Client: What surface does this antibody Fv cover?

Consultant: A mostly helical patch on a bacterial ParB/Sulfiredoxin domain-containing protein, where tryptophans and histidines lie among polar and charged side chains. All structures here are modelled, and the effects on binding are estimates that no experiment has checked.

Client: Here is the target: MDDVSDLRWEALDIVHRVQPAEGSWPEVLHDLHWNDGWRIEAIRNDILARGACTIPIRVTSTESGFRVVDGHRRVAAALSLLVDVPVEIVNGDEA

And the starting Fv: VH: EVQLVESGAEVKKPGSSVKVSCKASGGTFNNYVFSWVRQAPGQGLEWMGGIIVIFNSPNYAQKFQGRVTITADRSTSTVYMELSGLRSEDTAVYYCARGGGISAPYDFDLWGRGTLVTVSS VL: QSVLTQPPSASGTPGQRVTISCSGSSSNIGRDVVYWYQQLPGTAPKLLIYRDDERPSGVPDRFSGSKSGTSASLAISGLRSEDEADYYCATFDRSRGGFVFGGGTKLTVL

Predicted starting complex, target first:
């Protein structure tokens, strides 16, 4: 099985080690659950039906680690299920 | 079996505060969102706010911002709503309601029986 | 429109189909899912419809929800006397940053 090109991170590790695009994970999760909860639920249901999160989040390198540039809803859904997500590392000039 | 048990009816004077409790028995408390919804006599339903227990993350309706405080005590599986600066128009039945989970905060599939708060001089 | 508008009352005879409308705006129904709550006299509300058209376990399929644009509708087919209740539409409103209920519709079974 060739999956060397596939990068996946646990959602729990992401919220502990990777910065969100803006603010903090508590602030981002607050907004997502209160304001976009049904969209998070839809992603959760898709993950459950497929058996995995299949759409990668996009992250960029920073001096102190990584930052999520796209996919915060997928991180929130995956976190609620304690599963991993596929990751695409993009250059800062793509961000 | 999961039930929401609210504190008993209260009579309050204008200008005072009331704190209503809602104890969740049977089942997981931390993974849910709890909301407070009130209903004045002969009137409709009004969402006041809620709390995502695991994040200790309250959200309040604009109308009640500054007067309402919602807290959760994980050790007793109890949610509290405190409303300050009471006026006669705050006379209502106050319901606690549980959402479906942190991703379904407004799927109120479990409700308490309601607590009447009467504000009179 | 920042408020969900429902007719204050509706009526039907047993066996008829009735509908209850809910009119909102692009800041609520036009962007978010709609819920319906039933409140029988003297009781707490009950979730009847969620995510526009889904029924929780135990809600009979003669209750159905639909949404078009910025409006939603609850349909009750095969009307029964026990359906006499208040019905509320509800949804998240982005302009207010919170959950809003419609004014409610009192359904009378004649």
């Amino acid at each position: 099985m060739d999956d060397v090109s596939d990068l996946r991170w646990e959602a729990l590790d992401i919220v502990h080690r990777v910065q969100p695009a803006e603010g903090s994970w508590p602030e981002v999760l607050h907004d997502l659950h209160w304001n976009d909860g049904w969209r998070i639920e839809a992603i959760r249901n898709d993950i459950l039906a497929r058996g995995a999160c299949t759409i990668p989040i996009r992250v960029t390198s920073t001096e102190s680690g990584f930052r999520v540039v796209d996919g915060h809803r997928r991180v929130a859904a995956a976190l609620s299920l304690l599963v991993d997500v596929p990751v695409e590392i993009v250059n800062g000039d793509e961000a | 079996e999961v039930q929401l048990v609210e504190s008993g009816a209260e009579v309050k004077k204008p200008g005072s505060s009331v704190k209503v409790s809602c104890k969740a028995s049977g089942g997981t408390f931390n993974n849910y969102v709890f909301s407070w919804v009130r209903q004045a006599p002969g009137q409709g339903l009004e969402w006041m706010g809620g709390i995502i227990v695991i994040f200790n993350s309250p959200n309040y309706a604009q109308k009640f911002q500054g007067r309402v405080t919602i807290t959760a005590d994980r050790s007793t599986s109890t949610v509290y709503m405190e409303l300050s600066g009471l006026r006669s128009e705050d006379t209502a039945v106050y319901y606690c309601a549980r959402g479906g989970g942190i991703s379904a905060p407004y799927d109120f599939d479990l409700w308490g029986r309601g607590t009447l708060v009467t504000v009179s001089s | 429109q920042s408020v969900l508008t429902q007719p204050p009352s509706a009526s039907g005879t047993p066996g008829q189909r009735v509908t209850i409308s809910c009119s909102g705006s692009s800041s609520n129904i036009g962007r978010d899912v709609v819920y319906w709550y039933q409140q029988l006299p003297g009781t707490a509300p009950k979730l009847l419809i969620y995510r526009d058209d889904e029924r929780p376990s135990g809600v009979p399929d003669r209750f159905s929800g639909s949404k078009s644009g910025t409006s939603a509708s609850l349909a009750i087919s095969g009307l029964r006397s026990e359906d006499e209740a208040d019905y509320y539409c509800a949804t998240f409103d982005r302009s207010r940053g919170g959950f809003v209920f419609g004014g409610g519709t009192k359904l009378t079974v004649l």

Consultant: Numbering runs sequentially along each chain. Binder residues carry VH or VL; the others belong to the target.

Client: The first step changes VH Ile52 to Val and VH Tyr106 to Ile. What happens?

Consultant: Predicted affinity is far lower. Both original residues lie against Trp34, and the tyrosine, in CDR-H3, hydrogen-bonds to its backbone. Isoleucine's side chain cannot make that bond, but the variant has no reliable placement, and neither change can be blamed alone.

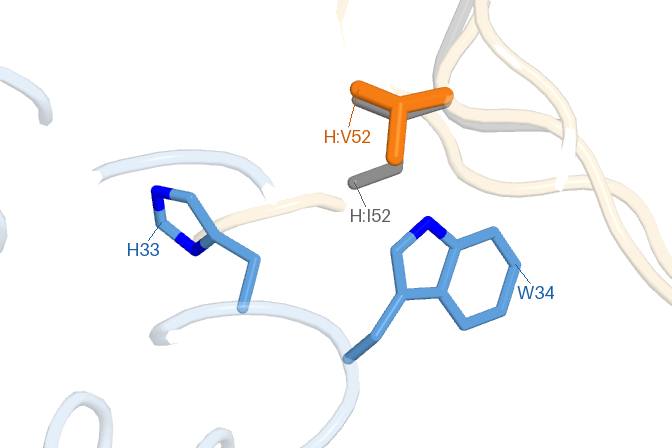
VH Ile52 to Val, overlaid on the earlier pose near His33 and Trp34, with the old side chain gray, the new orange and target residues blue. The close-ups each come from a single predicted structure, whose polar contacts are dashed; the description keeps to bonds found in a majority of the models.

Client: What about VH Ile102 to His, VH Tyr106 to Val and VL Arg51 to Asn?

Consultant: The set is predicted to be severely damaging. The original residues meet His33, Trp34 and Glu41, respectively. The variant's position is too uncertain to say what replaces those contacts.

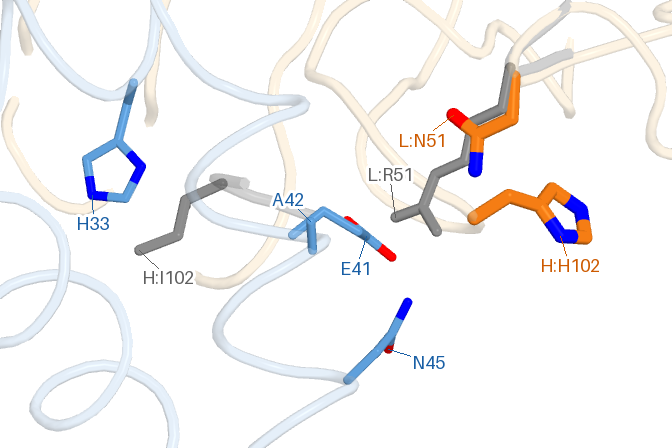
VL Arg51 to Asn and VH Ile102 to His on the earlier pose, near His33 and Glu41.

Client: And VH Ser103 to Thr?

Consultant: It is predicted to be tolerated, without gain. Serine touches Ile40; threonine also reaches Arg44 and hydrogen-bonds to Glu41. However, VH Ile102 loses its backbone hydrogen bond to His33, perhaps offsetting that. The start remains the running best.

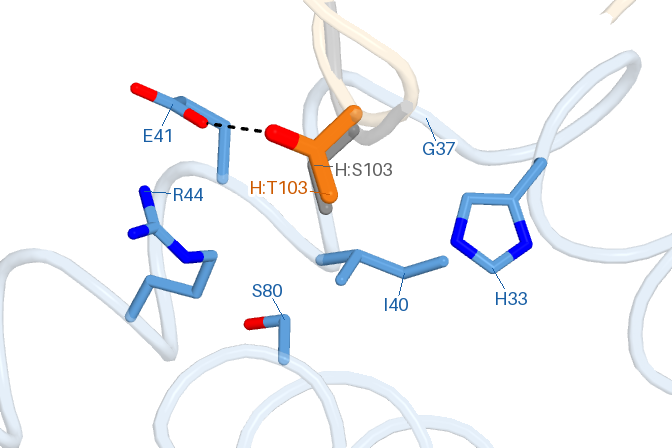
VH Ser103 to Thr beside Ile40, Glu41 and Arg44.

Client: How do VH Ser57 to Asp and VL Phe92 to His fare?

Consultant: The modelled interaction gets stronger, and both carry forward. In CDR-H2, serine bonds to His30 and, through its backbone, Trp34; aspartate hydrogen-bonds to both and rests against His30. In CDR-L3, histidine keeps phenylalanine's contact with Asn35 and adds hydrogen bonds to it and the Trp34 backbone. VL Arg31 also gains a salt bridge with Asp36. Better polar pairing probably helps, though each change's share is unknown.

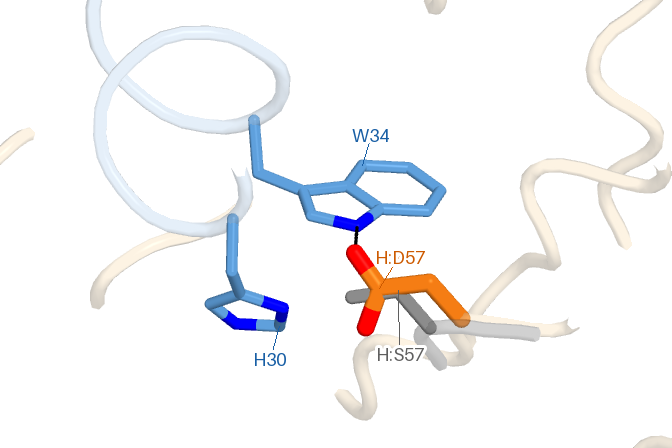
VH Ser57 to Asp beside His30 and Trp34.

Client: What follows from VH Phe55 to Trp with VH Pro58 to Asn?

Consultant: Predicted affinity is about level, so neither is kept. Phenylalanine sits against His33, whereas the larger tryptophan only grazes it. Either residue at VH position 58 stays marginal to His30 and Trp34.

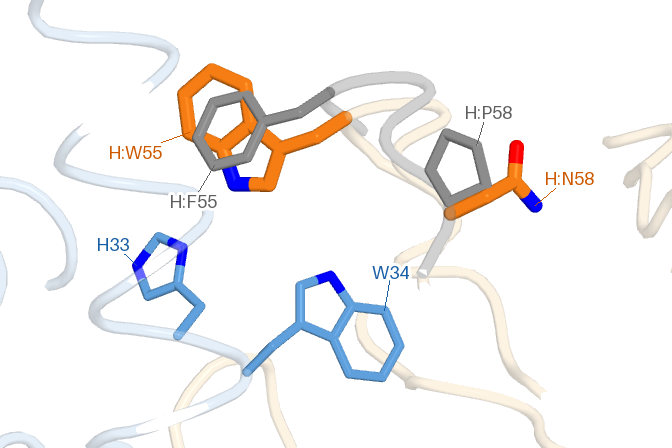
VH Phe55 to Trp and VH Pro58 to Asn near His33 and Trp34.

Client: And VH Gly50 to Val?

Consultant: The modelled interaction gets much weaker. Glycine lies just within reach of Trp34, and the valine variant cannot be placed dependably. A branched side chain probably crowds the space the tryptophan needs.

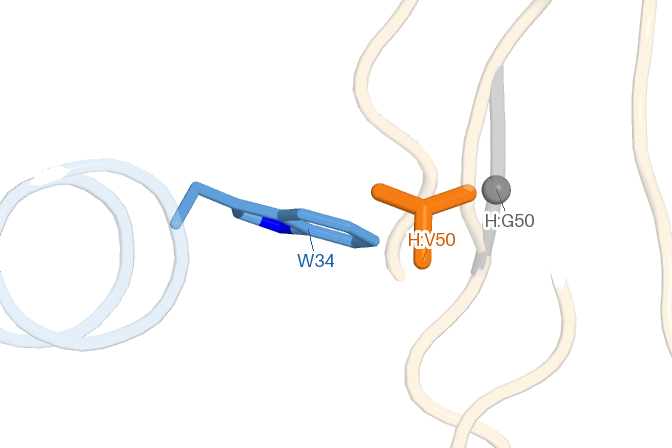
VH Gly50 to Val on the earlier pose, beside Trp34.

Client: What does VL Gly97 to Leu do?

Consultant: It is predicted to be advantageous and joins the running best. Both residues merely brush Asn35 from CDR-L3. VH Asp57 gains a backbone hydrogen bond to Trp34, but the local contacts do not explain the improvement.

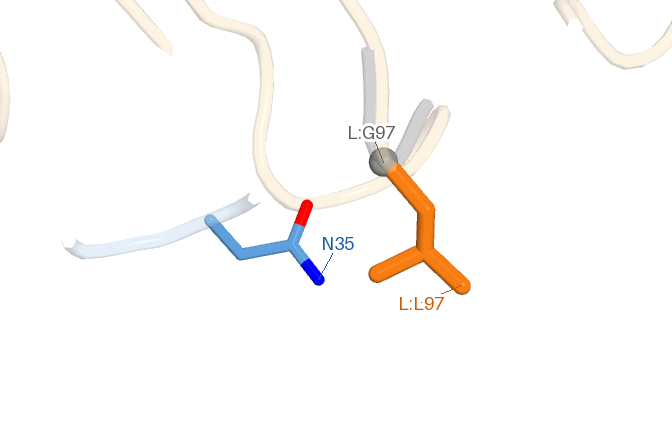
VL Gly97 to Leu near Asn35.

Client: How about VH Asn59 to Ile with VH Tyr106 to Val?

Consultant: Predicted affinity is much lower. Asparagine contacts His30 and Trp34, while tyrosine holds Trp34 by packing and a hydrogen bond. Two branched, nonpolar replacements may disrupt that arrangement, though there is no trustworthy pose to confirm it.

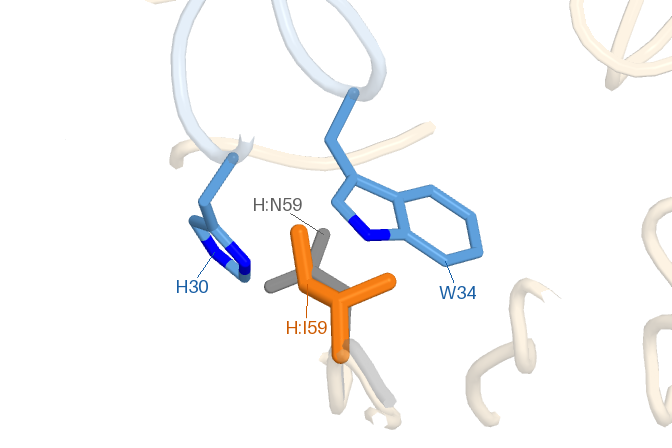
VH Asn59 to Ile on the earlier pose, near His30 and Trp34.

Client: And VL Val33 to Pro?

Consultant: The modelled interaction is essentially unchanged, and the change is not adopted at this step. Proline lies against Trp38 as valine does, suggesting that either compact nonpolar residue suits this CDR-L1 site.

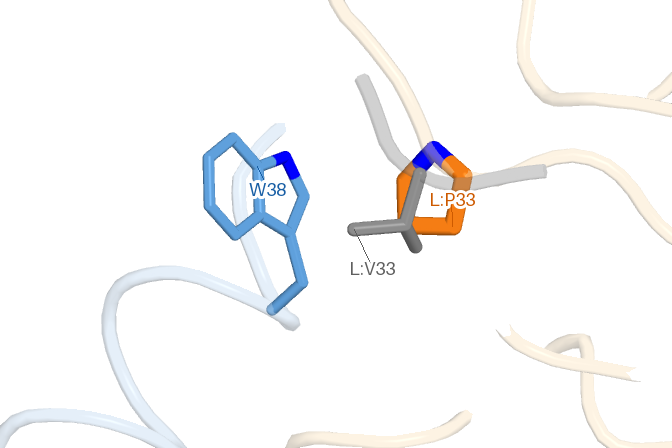
VL Val33 to Pro beside Trp38.

Client: What about VH Val33 to Ile and VH Tyr106 to Thr?

Consultant: The pair is predicted to be damaging. Isoleucine preserves valine's contact with Trp34, but threonine makes no lasting contact with the target. Losing the tyrosine's ring and hydrogen bond is the likelier cause, although this step does not isolate it.

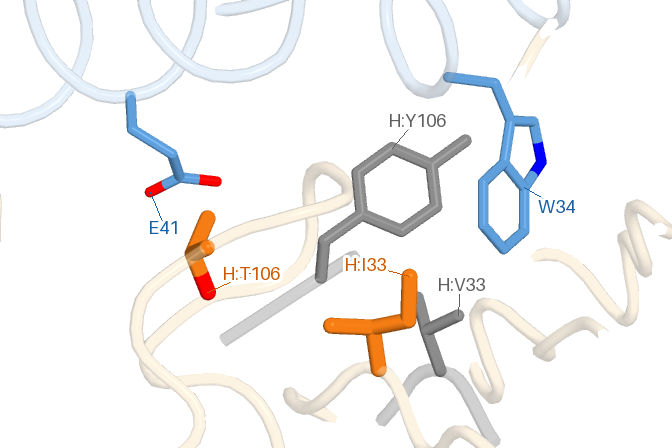
VH Val33 to Ile and VH Tyr106 to Thr, with Trp34 and Glu41.

Client: And VL Val33 to Ala with VL His92 to Arg?

Consultant: Predicted affinity is lower. Alanine loses valine's contact with Trp38, plausibly because it is too short. Arginine keeps the hydrogen bond to Asn35 and bonds to the Trp34 backbone, but the binder shifts, and CDR-H3 loses packing against His33 and Ile40.

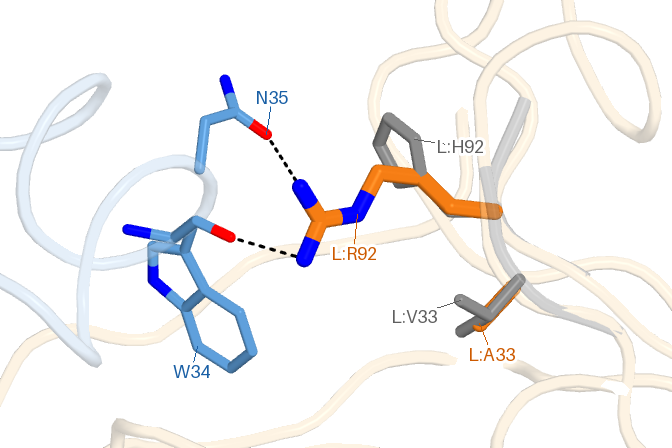
VL His92 to Arg and VL Val33 to Ala, with Trp34 and Asn35 and the old binder overlaid on the new pose.

Client: What comes of VL Arg31 to Ser and VL Phe99 to Asp?

Consultant: The modelled interaction gets far weaker. Serine retains the backbone bond to Arg39 but loses arginine's salt bridge with Asp36 and its bond to the Asn35 backbone. Neither residue at VL position 99 steadily touches the target, so any harm there is presumably indirect, perhaps from placing a charge within the Fv's own packing.

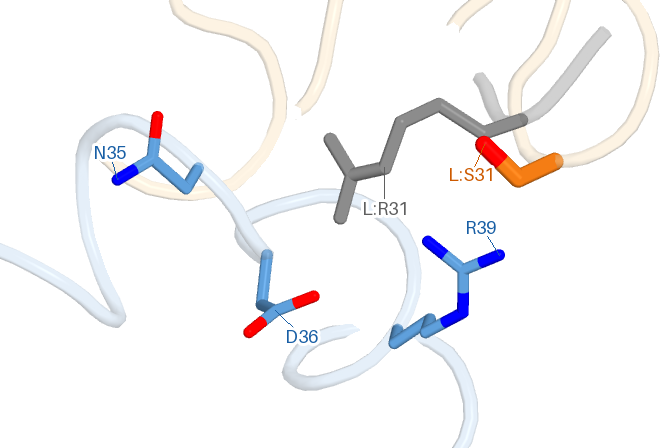
VL Arg31 to Ser near Asn35, Asp36 and Arg39.

Client: How about VH Gly50 to Ala with VL Arg51 to Pro?

Consultant: This is predicted to be very damaging. Alanine makes fuller contact with Trp34 than glycine, while proline gives up arginine's contact with Glu41. VL Asp32 also loses its hold on Trp38. Crowding by alanine or distortion of CDR-L2 by proline could be responsible.

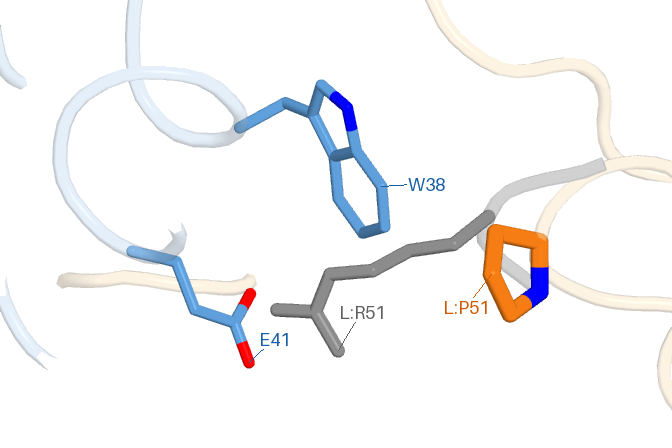
VL Arg51 to Pro near Trp38 and Glu41.

Client: And VH Ile102 to Trp, VL Arg31 to Ala and VL Val33 to Pro?

Consultant: Predicted affinity is higher, and all three carry forward. Tryptophan keeps isoleucine's contacts with His33 and Ser80 and extends to Leu79. Alanine gives up the Asp36 salt bridge and bonds through its backbone to Trp38, which proline still touches. Since proline alone is neutral, the broader hydrophobic contact is a plausible contributor, but the credit cannot be separated.

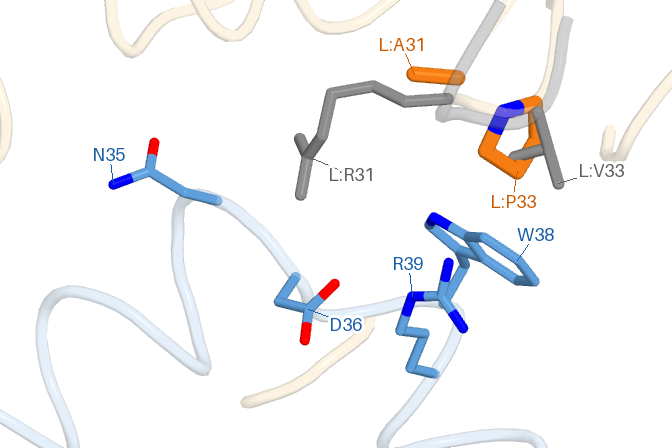
VL Arg31 to Ala and VL Val33 to Pro near Asn35, Asp36, Trp38 and Arg39.

Client: What about VH Gly50 to Val, VH Phe55 to Leu and VH Asn59 to Gln?

Consultant: The modelled interaction gets much weaker. The original residues border His30, His33 and Trp34; the variant has no credible placement. The valine is very damaging alone and may be sufficient explanation.

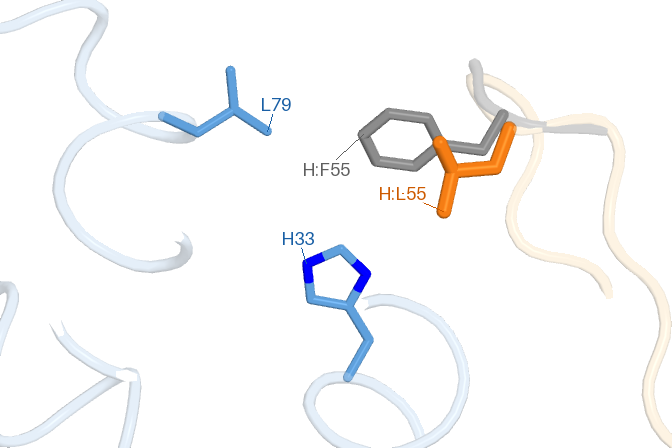
VH Phe55 to Leu on the earlier pose, near His33 and Leu79.

Client: Which design is best overall?

Consultant: This one: VH: EVQLVESGAEVKKPGSSVKVSCKASGGTFNNYVFSWVRQAPGQGLEWMGGIIVIFNDPNYAQKFQGRVTITADRSTSTVYMELSGLRSEDTAVYYCARGGGWSAPYDFDLWGRGTLVTVSS VL: QSVLTQPPSASGTPGQRVTISCSGSSSNIGADPVYWYQQLPGTAPKLLIYRDDERPSGVPDRFSGSKSGTSASLAISGLRSEDEADYYCATHDRSRLGFVFGGGTKLTVL

It carries VH Asp57 and VH Trp102, with VL Ala31, VL Pro33, VL His92 and VL Leu97. Its predicted affinity is far higher than the start's, with moderate confidence in the modelled interface.

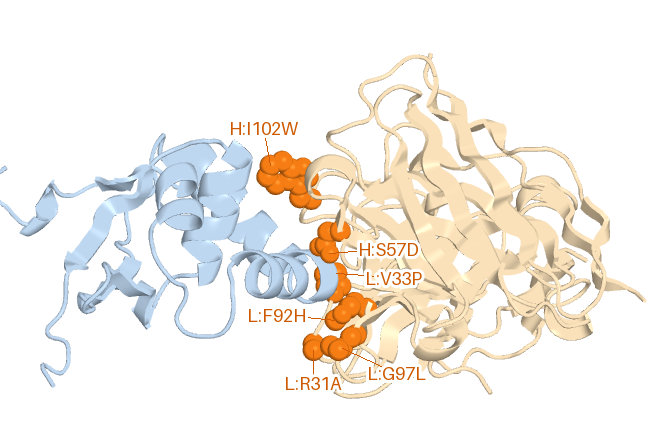
The final complex, with the target pale blue, the binder pale orange and side chains that differ from the start as orange spheres.

Client: So what does this target want from a binder?

Consultant: The predictions favor enclosing Trp34 with nonpolar VH Val33, VH Ile52 and VH Pro105, plus the ring and hydrogen bond of VH Tyr106, while VH Gly50 leaves room. They favor hydrogen-bonding partners nearby: VH Asp57 for His30 and Trp34, and VL His92 for Asn35. A broad aromatic at VH position 102 reaches Leu79, valine or proline at VL position 33 suits Trp38, and leucine beats glycine at VL position 97. The VL Arg31 salt bridge appears dispensable.

They argue against enlarging VH Gly50 or replacing VH Tyr106 with a smaller branched residue, although the tyrosine is never changed alone. More tentatively, they discourage proline at VL position 51 and aspartate at VL position 99.